# Side-chain swaps in an antibody Fv against Vps25

The target was vacuolar protein-sorting-associated protein 25 (Vps25) from Dictyostelium discoideum.

Target sequence: MSNQVFQFPPYYHKEPFFTIQPILNTRKKQFQMWQDLILQYCRYYKIYELDINESIKSNSVLFNNEKINRKLSREALKSIIDDIIENGFAEWVDKEKEKEKEKDKDNNNNNRVLIMWRKPDEWASLIYKWVADCGLLNTVLTVWEIQNGDDSKKQEFHQLNTTILMKSLKVLEKQSKCQTFSQDENVGVKFFSI

Starting Fv: VH: QVQLQESGPGLVKPSETLSLTCTVSGGSISYYLWTWIRQPPGKGLEWIGGIFWKGETEYNPSLKSRATISVDTSKNQFSLKLSSVTAADTAVYYCAREYIYKNPYGWSDAFDIWGQGTLVTVSS VL: AIQMTQSPSSLSASVGDRVTITCRASQGIRNYLGWYQQKPGKAPKLLIYAASSLQSGVPSRFAGRGSGTDFTLTISSLQPEDFATYYCLQDYNYPWTFGQGTKVEIK

Here is the predicted structure of the unmutated complex.
């Protein structure tokens, strides 16, 4: 990992960027800019999950610009994340079990969000190409070997978030390019020629 | 020091496509909103539409069916294509940078940098 | 679309005069209004944003006022370089729309 830091865009230094805009047209533009910023930042640092409460408590530089003394409120960040989810670039990690426990009024108490700055179908293509290029078609790999193995160290999917990896393998399964199977505590994958 | 310059054909035949390019110099096209505005000779200004550098666009509804704005970040340029032109499309075409300003209600947009403008005439 | 109506369409004035131009919106736009100056053969130049905020480098003789539907641009002491056409622009809702312009001519 290089010692370079993420370079923030010019609009990150504009005070109104941190306050949800009341005019609908302006808010759509604001939310597009926040989506692009969040996805680029997470891609740069290979962040697959954000914790909303921790981000606010820690004054994460992504959401808190100290130079202009502005930060997103929790409500603003939640609204931006909801929009990113609606656009298909994020999803809540929160469990259905916790929603059931607090169904009386905390339906919006979601906190952890999966950030898909590259979508599962794009990851799927990268993984399948690597498997084919390495001559591993028609052999069995573990999910761990794809994610953490020595042979994947130079691949962009090395240390990929497990949830995103499984979604990517499901894309390949629907295309008849692989089949997953469980073996006790492990998940195996066999990739097919087509 | 950021400068904008429009380029393209000055004469376009009716029913053809008007195509203009705006070149950004002295700064990067990245992370800004970029806009096309036109002015028929002797008349007022009309907003055509704009593009965020990542490709998200907004168009004047009166032109949406015929207008396409695009960005080429590798060339530091953004472009306008307007199809099926008529004499009514004769105008000076400006490119501009949209800038975010503080407003007591939030955020105002204004055009802080303009190109010099280029006249496009639609004629047989 | 929000219609912007400027008044007057043109005026004649002498150097040193106080000049007032008005702009009316067809609906409330809070203070989402800008003023632009355009000299013949040149691109417009931003003067005022957010109804009353002066753009950097613009002389203090330019002042914007108003909110809601009624806005004014005042030039407190007209200078030779101020003879131009002035446009208002609303940035409240798409499509963004300009007023038809006010030409300020030398008397």
């Amino acid at each position: 990992m290089s010692n370079q830091v993420f370079q923030f865009p010019p609009y990150y230094h504009k005070e109104p960027f941190f306050t949800i805009q009341p005019i609908l047209n302006t808010r759509k533009k604001q939310f597009q800019m926040w989506q692009d910023l969040i996805l680029q930042y997470c891609r740069y640092y290979k962040i697959y999950e954000l914790d909303i409460n921790e981000s606010i408590k820690s004054n994460s530089v992504l959401f808190n610009n100290e130079k202009i003394n502005r930060k997103l409120s929790r409500e603003a960040l939640k609204s931006i994340i909801d929009d990113i989810i609606e656009n298909g670039f994020a999803e809540w990690v929160d469990k259905e079990k916790e929603k059931e426990k607090e169904k009386d009024k905390d339906n919006n108490n979601n906190n952890r969000v999966l950030i898909m700055w590259r979508k599962p179908d794009e990851w799927a293509s990268l993984i399948y190409k690597w498997v084919a290029d390495c001559g591993l078609l028609n052999t069995v790999l573990t999910v761990w070997e794809i994610q953490n193995g020595d042979d994947s160290k130079k691949q962009e999917f090395h240390q990929l978030n497990t949830t995103i990896l499984m979604k990517s393998l499901k894309v390949l399964e629907k295309q008849s390019k692989c089949q997953t199977f469980s073996q006790d505590e492990n998940v195996g994958v066999k990739f097919f020629s087509i | 020091q950021v400068q904008l310059q429009e380029s393209g054909p000055g004469l376009v035949k009716p029913s053809e496509t008007l195509s203009l390019t705006c070149t950004v110099s002295g700064g990067s096209i990245s992370y800004y909103l970029w806009t096309w505005i036109r002015q028929p000779p002797g008349k007022g200004l009309e907003w055509i539409g704009g593009i965020f550098w990542k490709g998200e666009t907004e168009y004047n509804p009166s032109l949406k069916s015929r207008a396409t704005i695009s960005v080429d970040t590798s060339k530091n340029q953004f472009s306008l294509k307007l199809s099926s032109v008529t004499a009514a499309d004769t105008a000076v075409y400006y490119c501009a940078r949209e800038y975010i300003y503080k407003n007591p209600y939030g955020w105002s947009d204004a055009f802080d940098i303009w190109g010099q403008g280029t006249l496009v005439t639609v004629s047989s | 679309a929000i219609q912007m109506t400027q008044s007057p369409s043109s005026l004649s004035a002498s150097v040193g005069d106080r000049v007032t131009i008005t702009c009316r919106a067809s609906q409330g736009i809070r203070n989402y209004l800008g003023w632009y100056q355009q000299k013949p053969g040149k691109a417009p130049k931003l003067l005022i944003y957010a109804a009353s905020s002066l753009q950097s480098g613009v002389p203090s003789r330019f002042a914007g006022r108003g909110s809601g539907t009624d806005f004014t641009l005042t030039i407190s002491s007209l200078q030779p370089e101020d003879f131009a056409t002035y446009y208002c622009l609303q940035d409240y809702n798409y499509p963004w729309t300009f007023g038809q312009g006010t030409k300020v001519e030398i008397k």

The site combined a proline-rich stretch, P9 to I23, with a helical face bearing K29, Q32, M33, D36 and Q40. Antibody residues are marked HC (heavy chain) or LC (light chain) and numbered sequentially along each chain; unmarked residues belong to Vps25. All structures and outcomes here were predicted by a model, and none came from experiment. Each mutant was compared with the parent sequence, the best design up to that point.

## HC E98N

HC E98 formed a salt bridge with K29. The predicted effect of swapping it for asparagine was negative. The mutant could not be placed reliably, but a shorter, neutral side chain presumably forfeited the charge pair.

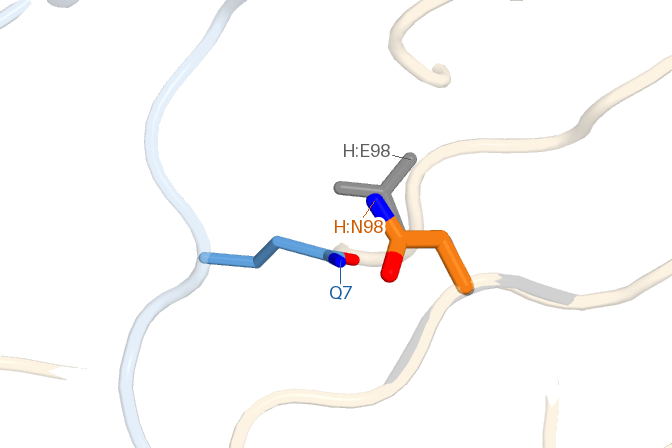
HC E98N near Q7, with the old binder overlaid on the new pose, the old side chain gray, the new one orange and the target blue. Only one of the repeated predictions is pictured each time, with dashes for its possible hydrogen bonds; the text follows the consensus of the predictions, so the two can differ.

## HC W53Q

HC W53 only grazed Q40. Glutamine in its place had a strongly negative predicted effect and left the binding pose uncertain. So faint a contact does not explain the loss, although the ring may have supported its own loop.

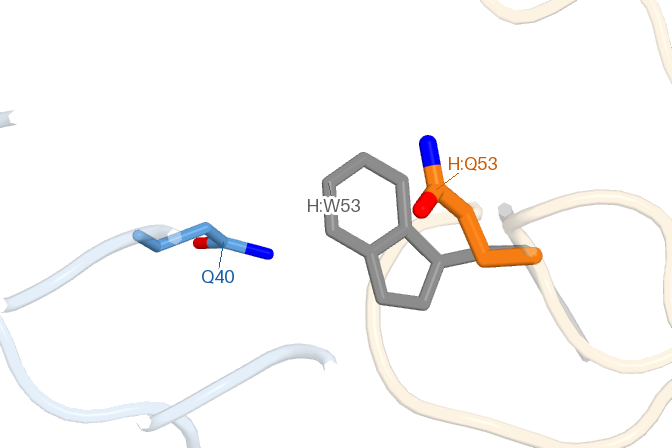
HC W53Q beside target Q40.

## HC W53F

The same tryptophan, at the edge of Q40, next became phenylalanine. The predicted effect was negative, and again no dependable pose emerged. An aromatic ring alone was apparently insufficient.

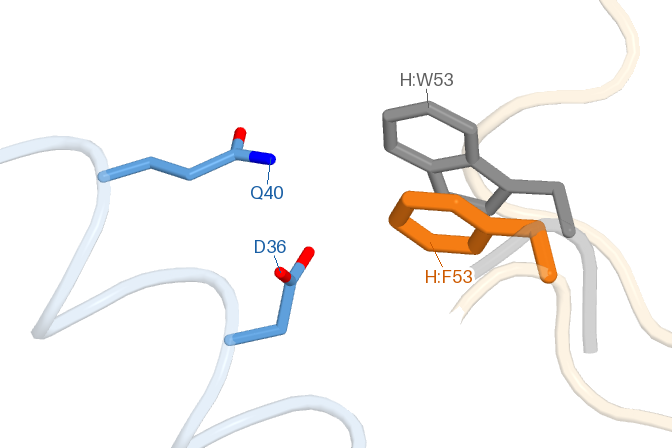
HC W53F with target D36 and Q40.

## HC W53Y

Tyrosine was also tried in place of HC W53 and its glancing contact with Q40. The predicted effect was positive, and this mutant became the parent sequence. HC Y53 lay against D36 and hydrogen-bonded to both D36 and Q40. The contrast with phenylalanine suggests that the hydroxyl suited this polar patch.

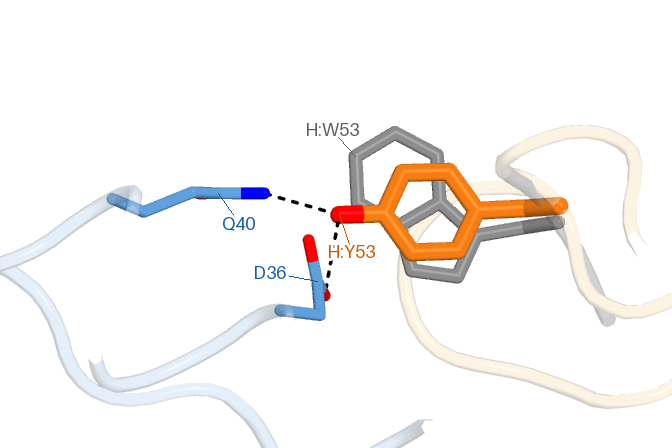
HC W53Y with target D36 and Q40.

## LC Y32S

LC Y32 rested on I23. Shortening it to serine gave a negative predicted effect. The Fv adopted a different pose, with the serine just brushing K67, so the ring's nonpolar contact may have helped set the original orientation.

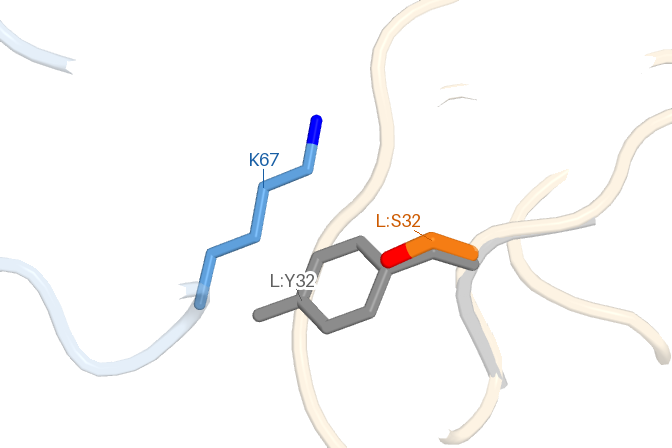
LC Y32S near target K67, with the old binder overlaid on the new pose.

## HC G50Y

HC G50 had no consistent contact with Vps25. With tyrosine there, the predicted effect was positive, and the swap was kept. The ring lay against K29, while HC E58 gained a salt bridge to K28. Tyrosine probably filled vacant space beside the lysine's hydrocarbon stem.

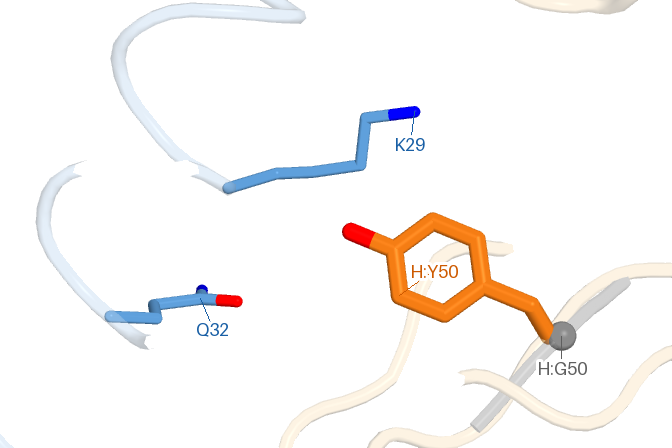
HC G50Y with target K29 and Q32.

## HC L33W and HC G106L

HC L33 contacted K29 and M33, while HC G106 skimmed P16 and Q21. Swapping them for tryptophan and leucine had an essentially neutral predicted effect, and the parent sequence stood. HC W33 added Q32 to the old contacts, HC L106 met P22, and the neighboring loop backbone gained hydrogen bonds to Q21 and R70. Lost packing at P10 and K14, along with the broken K28 salt bridge, may have offset these gains.

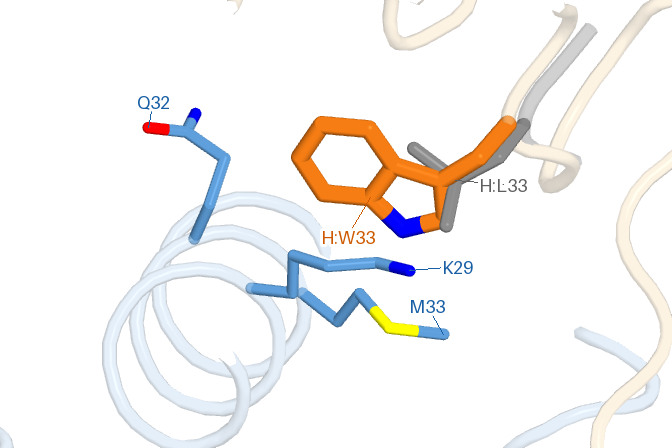
HC L33W with target K29, Q32 and M33.

## HC Y53N

HC Y53, which touched D36 and hydrogen-bonded to it, became asparagine. The predicted effect was sharply negative. The hydrogen bond survived, but both HC N53 and HC F52 lacked packing against D36, and HC Y50 lost K29. Across the swaps at this position, a ring and a polar group seemed to work best together.

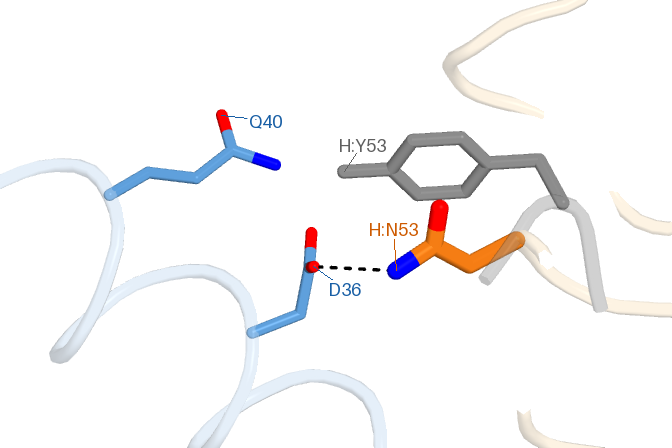
HC Y53N with target D36 and Q40.

## HC Y31W and HC L33Y

HC Y31 covered P9, P10 and Y11, and HC L33 lay on K29 and M33. Replacing them with tryptophan and tyrosine produced a positive predicted effect, and both swaps were carried forward. Each residue retained the old contacts. HC W31 also reached F6, D36 and Q40, and HC Y33 hydrogen-bonded to the K29 backbone. The larger side chains plausibly covered the surface more fully, though neither can be credited alone.

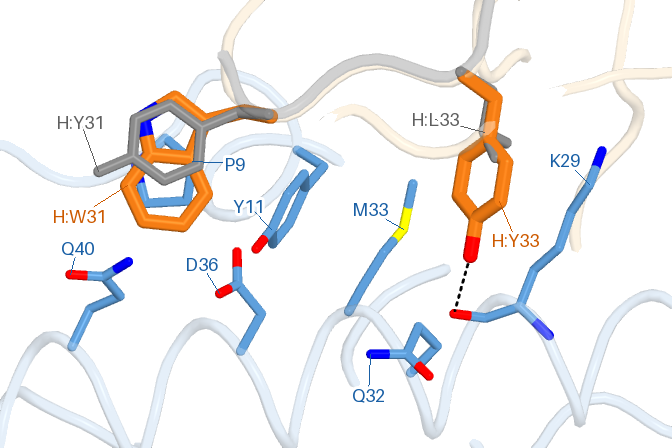
HC Y31W and HC L33Y with target P9, Y11, K29, M33, D36 and Q40.

## HC W31I and HC F52S

HC W31 stretched from F6 and the nearby prolines to Q40, while HC F52 sat on Q32, M33 and D36. For isoleucine and serine in their places, the predicted effect was strongly negative. No trustworthy pose was found, perhaps because removing both rings stripped away too much contact surface.

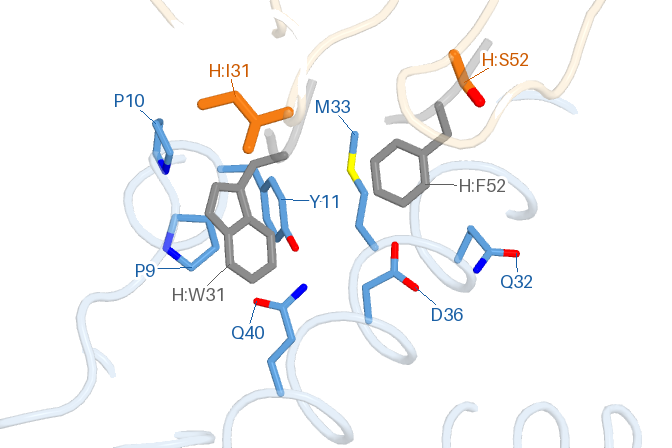
HC W31I and HC F52S with target P9, P10, Y11, Q32, M33, D36 and Q40.

## HC F52H and HC E56T

Histidine replaced HC F52 over Q32, M33 and D36, and threonine replaced HC E56, which touched and hydrogen-bonded to Q32. Together they had a negative predicted effect. HC H52 kept Q32 and hydrogen-bonded to D36 but lost M33, and HC T56 hardly reached Q32. The bond from HC Y53 to D36 and the K28 salt bridge also disappeared, so the new hydrogen bond probably recovered less than was lost.

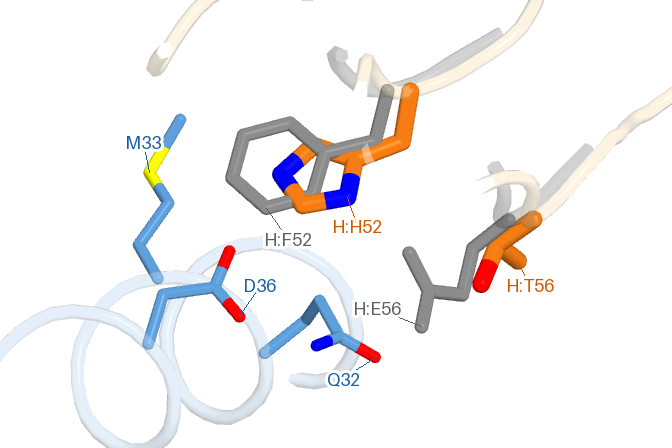
HC F52H and HC E56T with target Q32, M33 and D36.

## HC F52S and HC K102L

Serine again replaced HC F52 on the helical face. Leucine replaced HC K102, which paired with E15, touched P16 and lay near the similarly charged R70. The predicted effect was negative by a wide margin. HC S52 made no lasting contact, HC L102 kept only P16, and HC W31 and HC Y50 lost packing. Removing the charge near R70 and gaining a salt bridge from HC K54 to D36 apparently could not compensate.

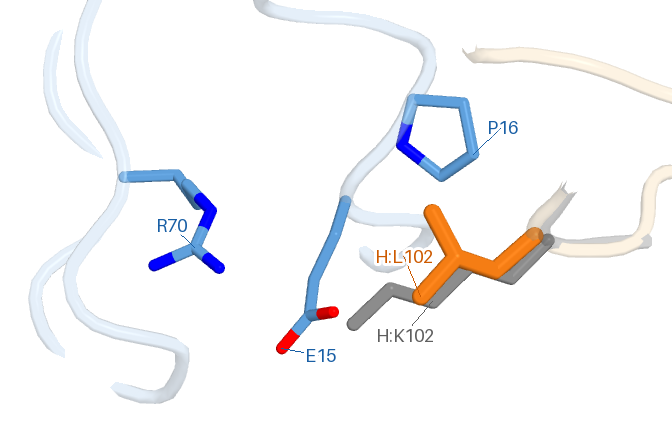
HC K102L with target E15, P16 and R70.

## HC F52Y and HC Y99E

HC F52, against Q32, M33 and D36, became tyrosine. HC Y99, which touched and hydrogen-bonded to K14, became glutamate. The pair's predicted effect was positive, making this the parent sequence. HC Y52 preserved the ring's contacts and added hydrogen bonds to Y11 and D36, while HC E99 formed a salt bridge with K14. The hydroxyl, the complementary charge or both could account for the gain.

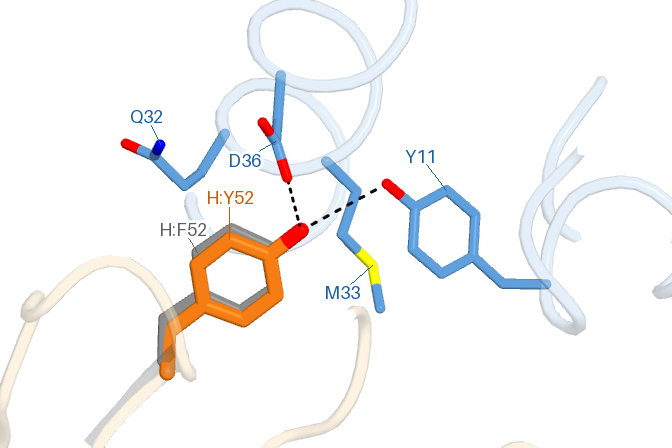
HC F52Y with target Y11, Q32, M33 and D36.

## HC K102Y and HC G106H

Tyrosine replaced HC K102, the partner of E15 beside P16 and R70. Histidine replaced HC G106, which lightly brushed P16 and Q21. The predicted effect came out negative. The new rings met P16 and P22 respectively, but the E15 salt bridge was gone and HC Y50 lost K29. The charge pair may have mattered more than the added surface, although HC K102 was never changed alone.

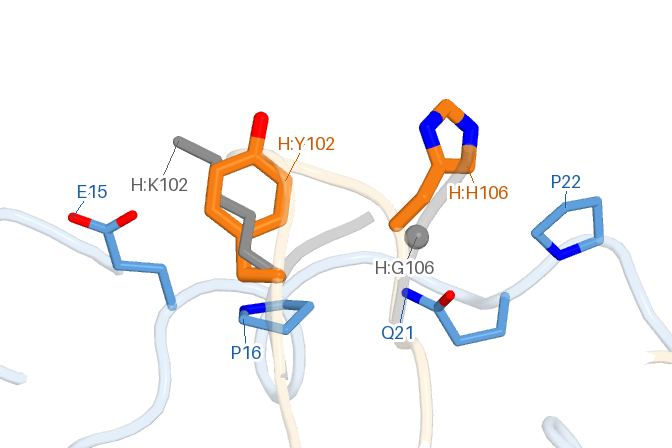
HC K102Y and HC G106H with target E15, P16, Q21 and P22.

## HC D109Y

HC D109 formed another salt bridge with K29. When it became tyrosine, the predicted effect was negative. The ring settled against T26 and K29, and HC E56 paired with K28, but these contacts seemingly did not replace the acid at K29.

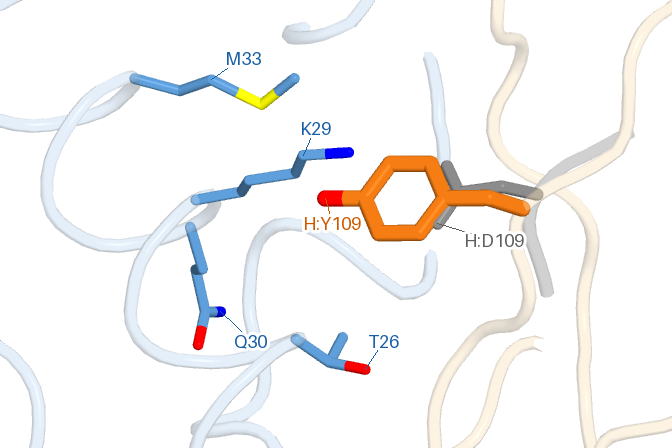
HC D109Y with target T26, K29, Q30 and M33.

## The resulting design and what Vps25 favors

The best design was the HC F52Y and HC Y99E mutant, which also carried HC Y31W, HC L33Y, HC G50Y and HC W53Y. Relative to the starting Fv, the combined predicted effect was strongly positive.

Final Fv: VH: QVQLQESGPGLVKPSETLSLTCTVSGGSISWYYWTWIRQPPGKGLEWIGYIYYKGETEYNPSLKSRATISVDTSKNQFSLKLSSVTAADTAVYYCAREEIYKNPYGWSDAFDIWGQGTLVTVSS VL: AIQMTQSPSSLSASVGDRVTITCRASQGIRNYLGWYQQKPGKAPKLLIYAASSLQSGVPSRFAGRGSGTDFTLTISSLQPEDFATYYCLQDYNYPWTFGQGTKVEIK

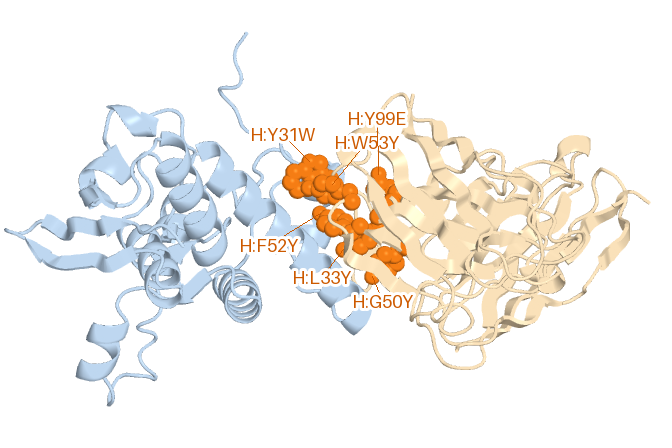
The final complex, with Vps25 pale blue, the Fv pale orange and side chains that differ from the start as orange spheres.

The predictions favored broad aromatic cover around the helical face. HC W31 spanned the region from F6 to Q40, HC Y33 covered K29 and M33, and HC Y50 flanked K29. Beside D36, the preferred design had tyrosines at HC 52 and HC 53, each supplying both packing and hydrogen bonds.

They also favored complementary charges: acids at HC 98 and HC 109 for K29 and, on evidence from paired swaps only, an acid at HC 99 for K14 and lysine at HC 102 for E15. LC 32 fared better as tyrosine against I23 than as serine. HC W107 made extensive contacts, including P16, F17 and M33, and LC Y92, LC N93 and LC Y94 engaged I23, N25 and K29, but these positions were never varied.

The predictions disfavored shrinking interface rings to small side chains, leaving HC 53 without either its ring or its polar group, and trading salt bridges for bulk.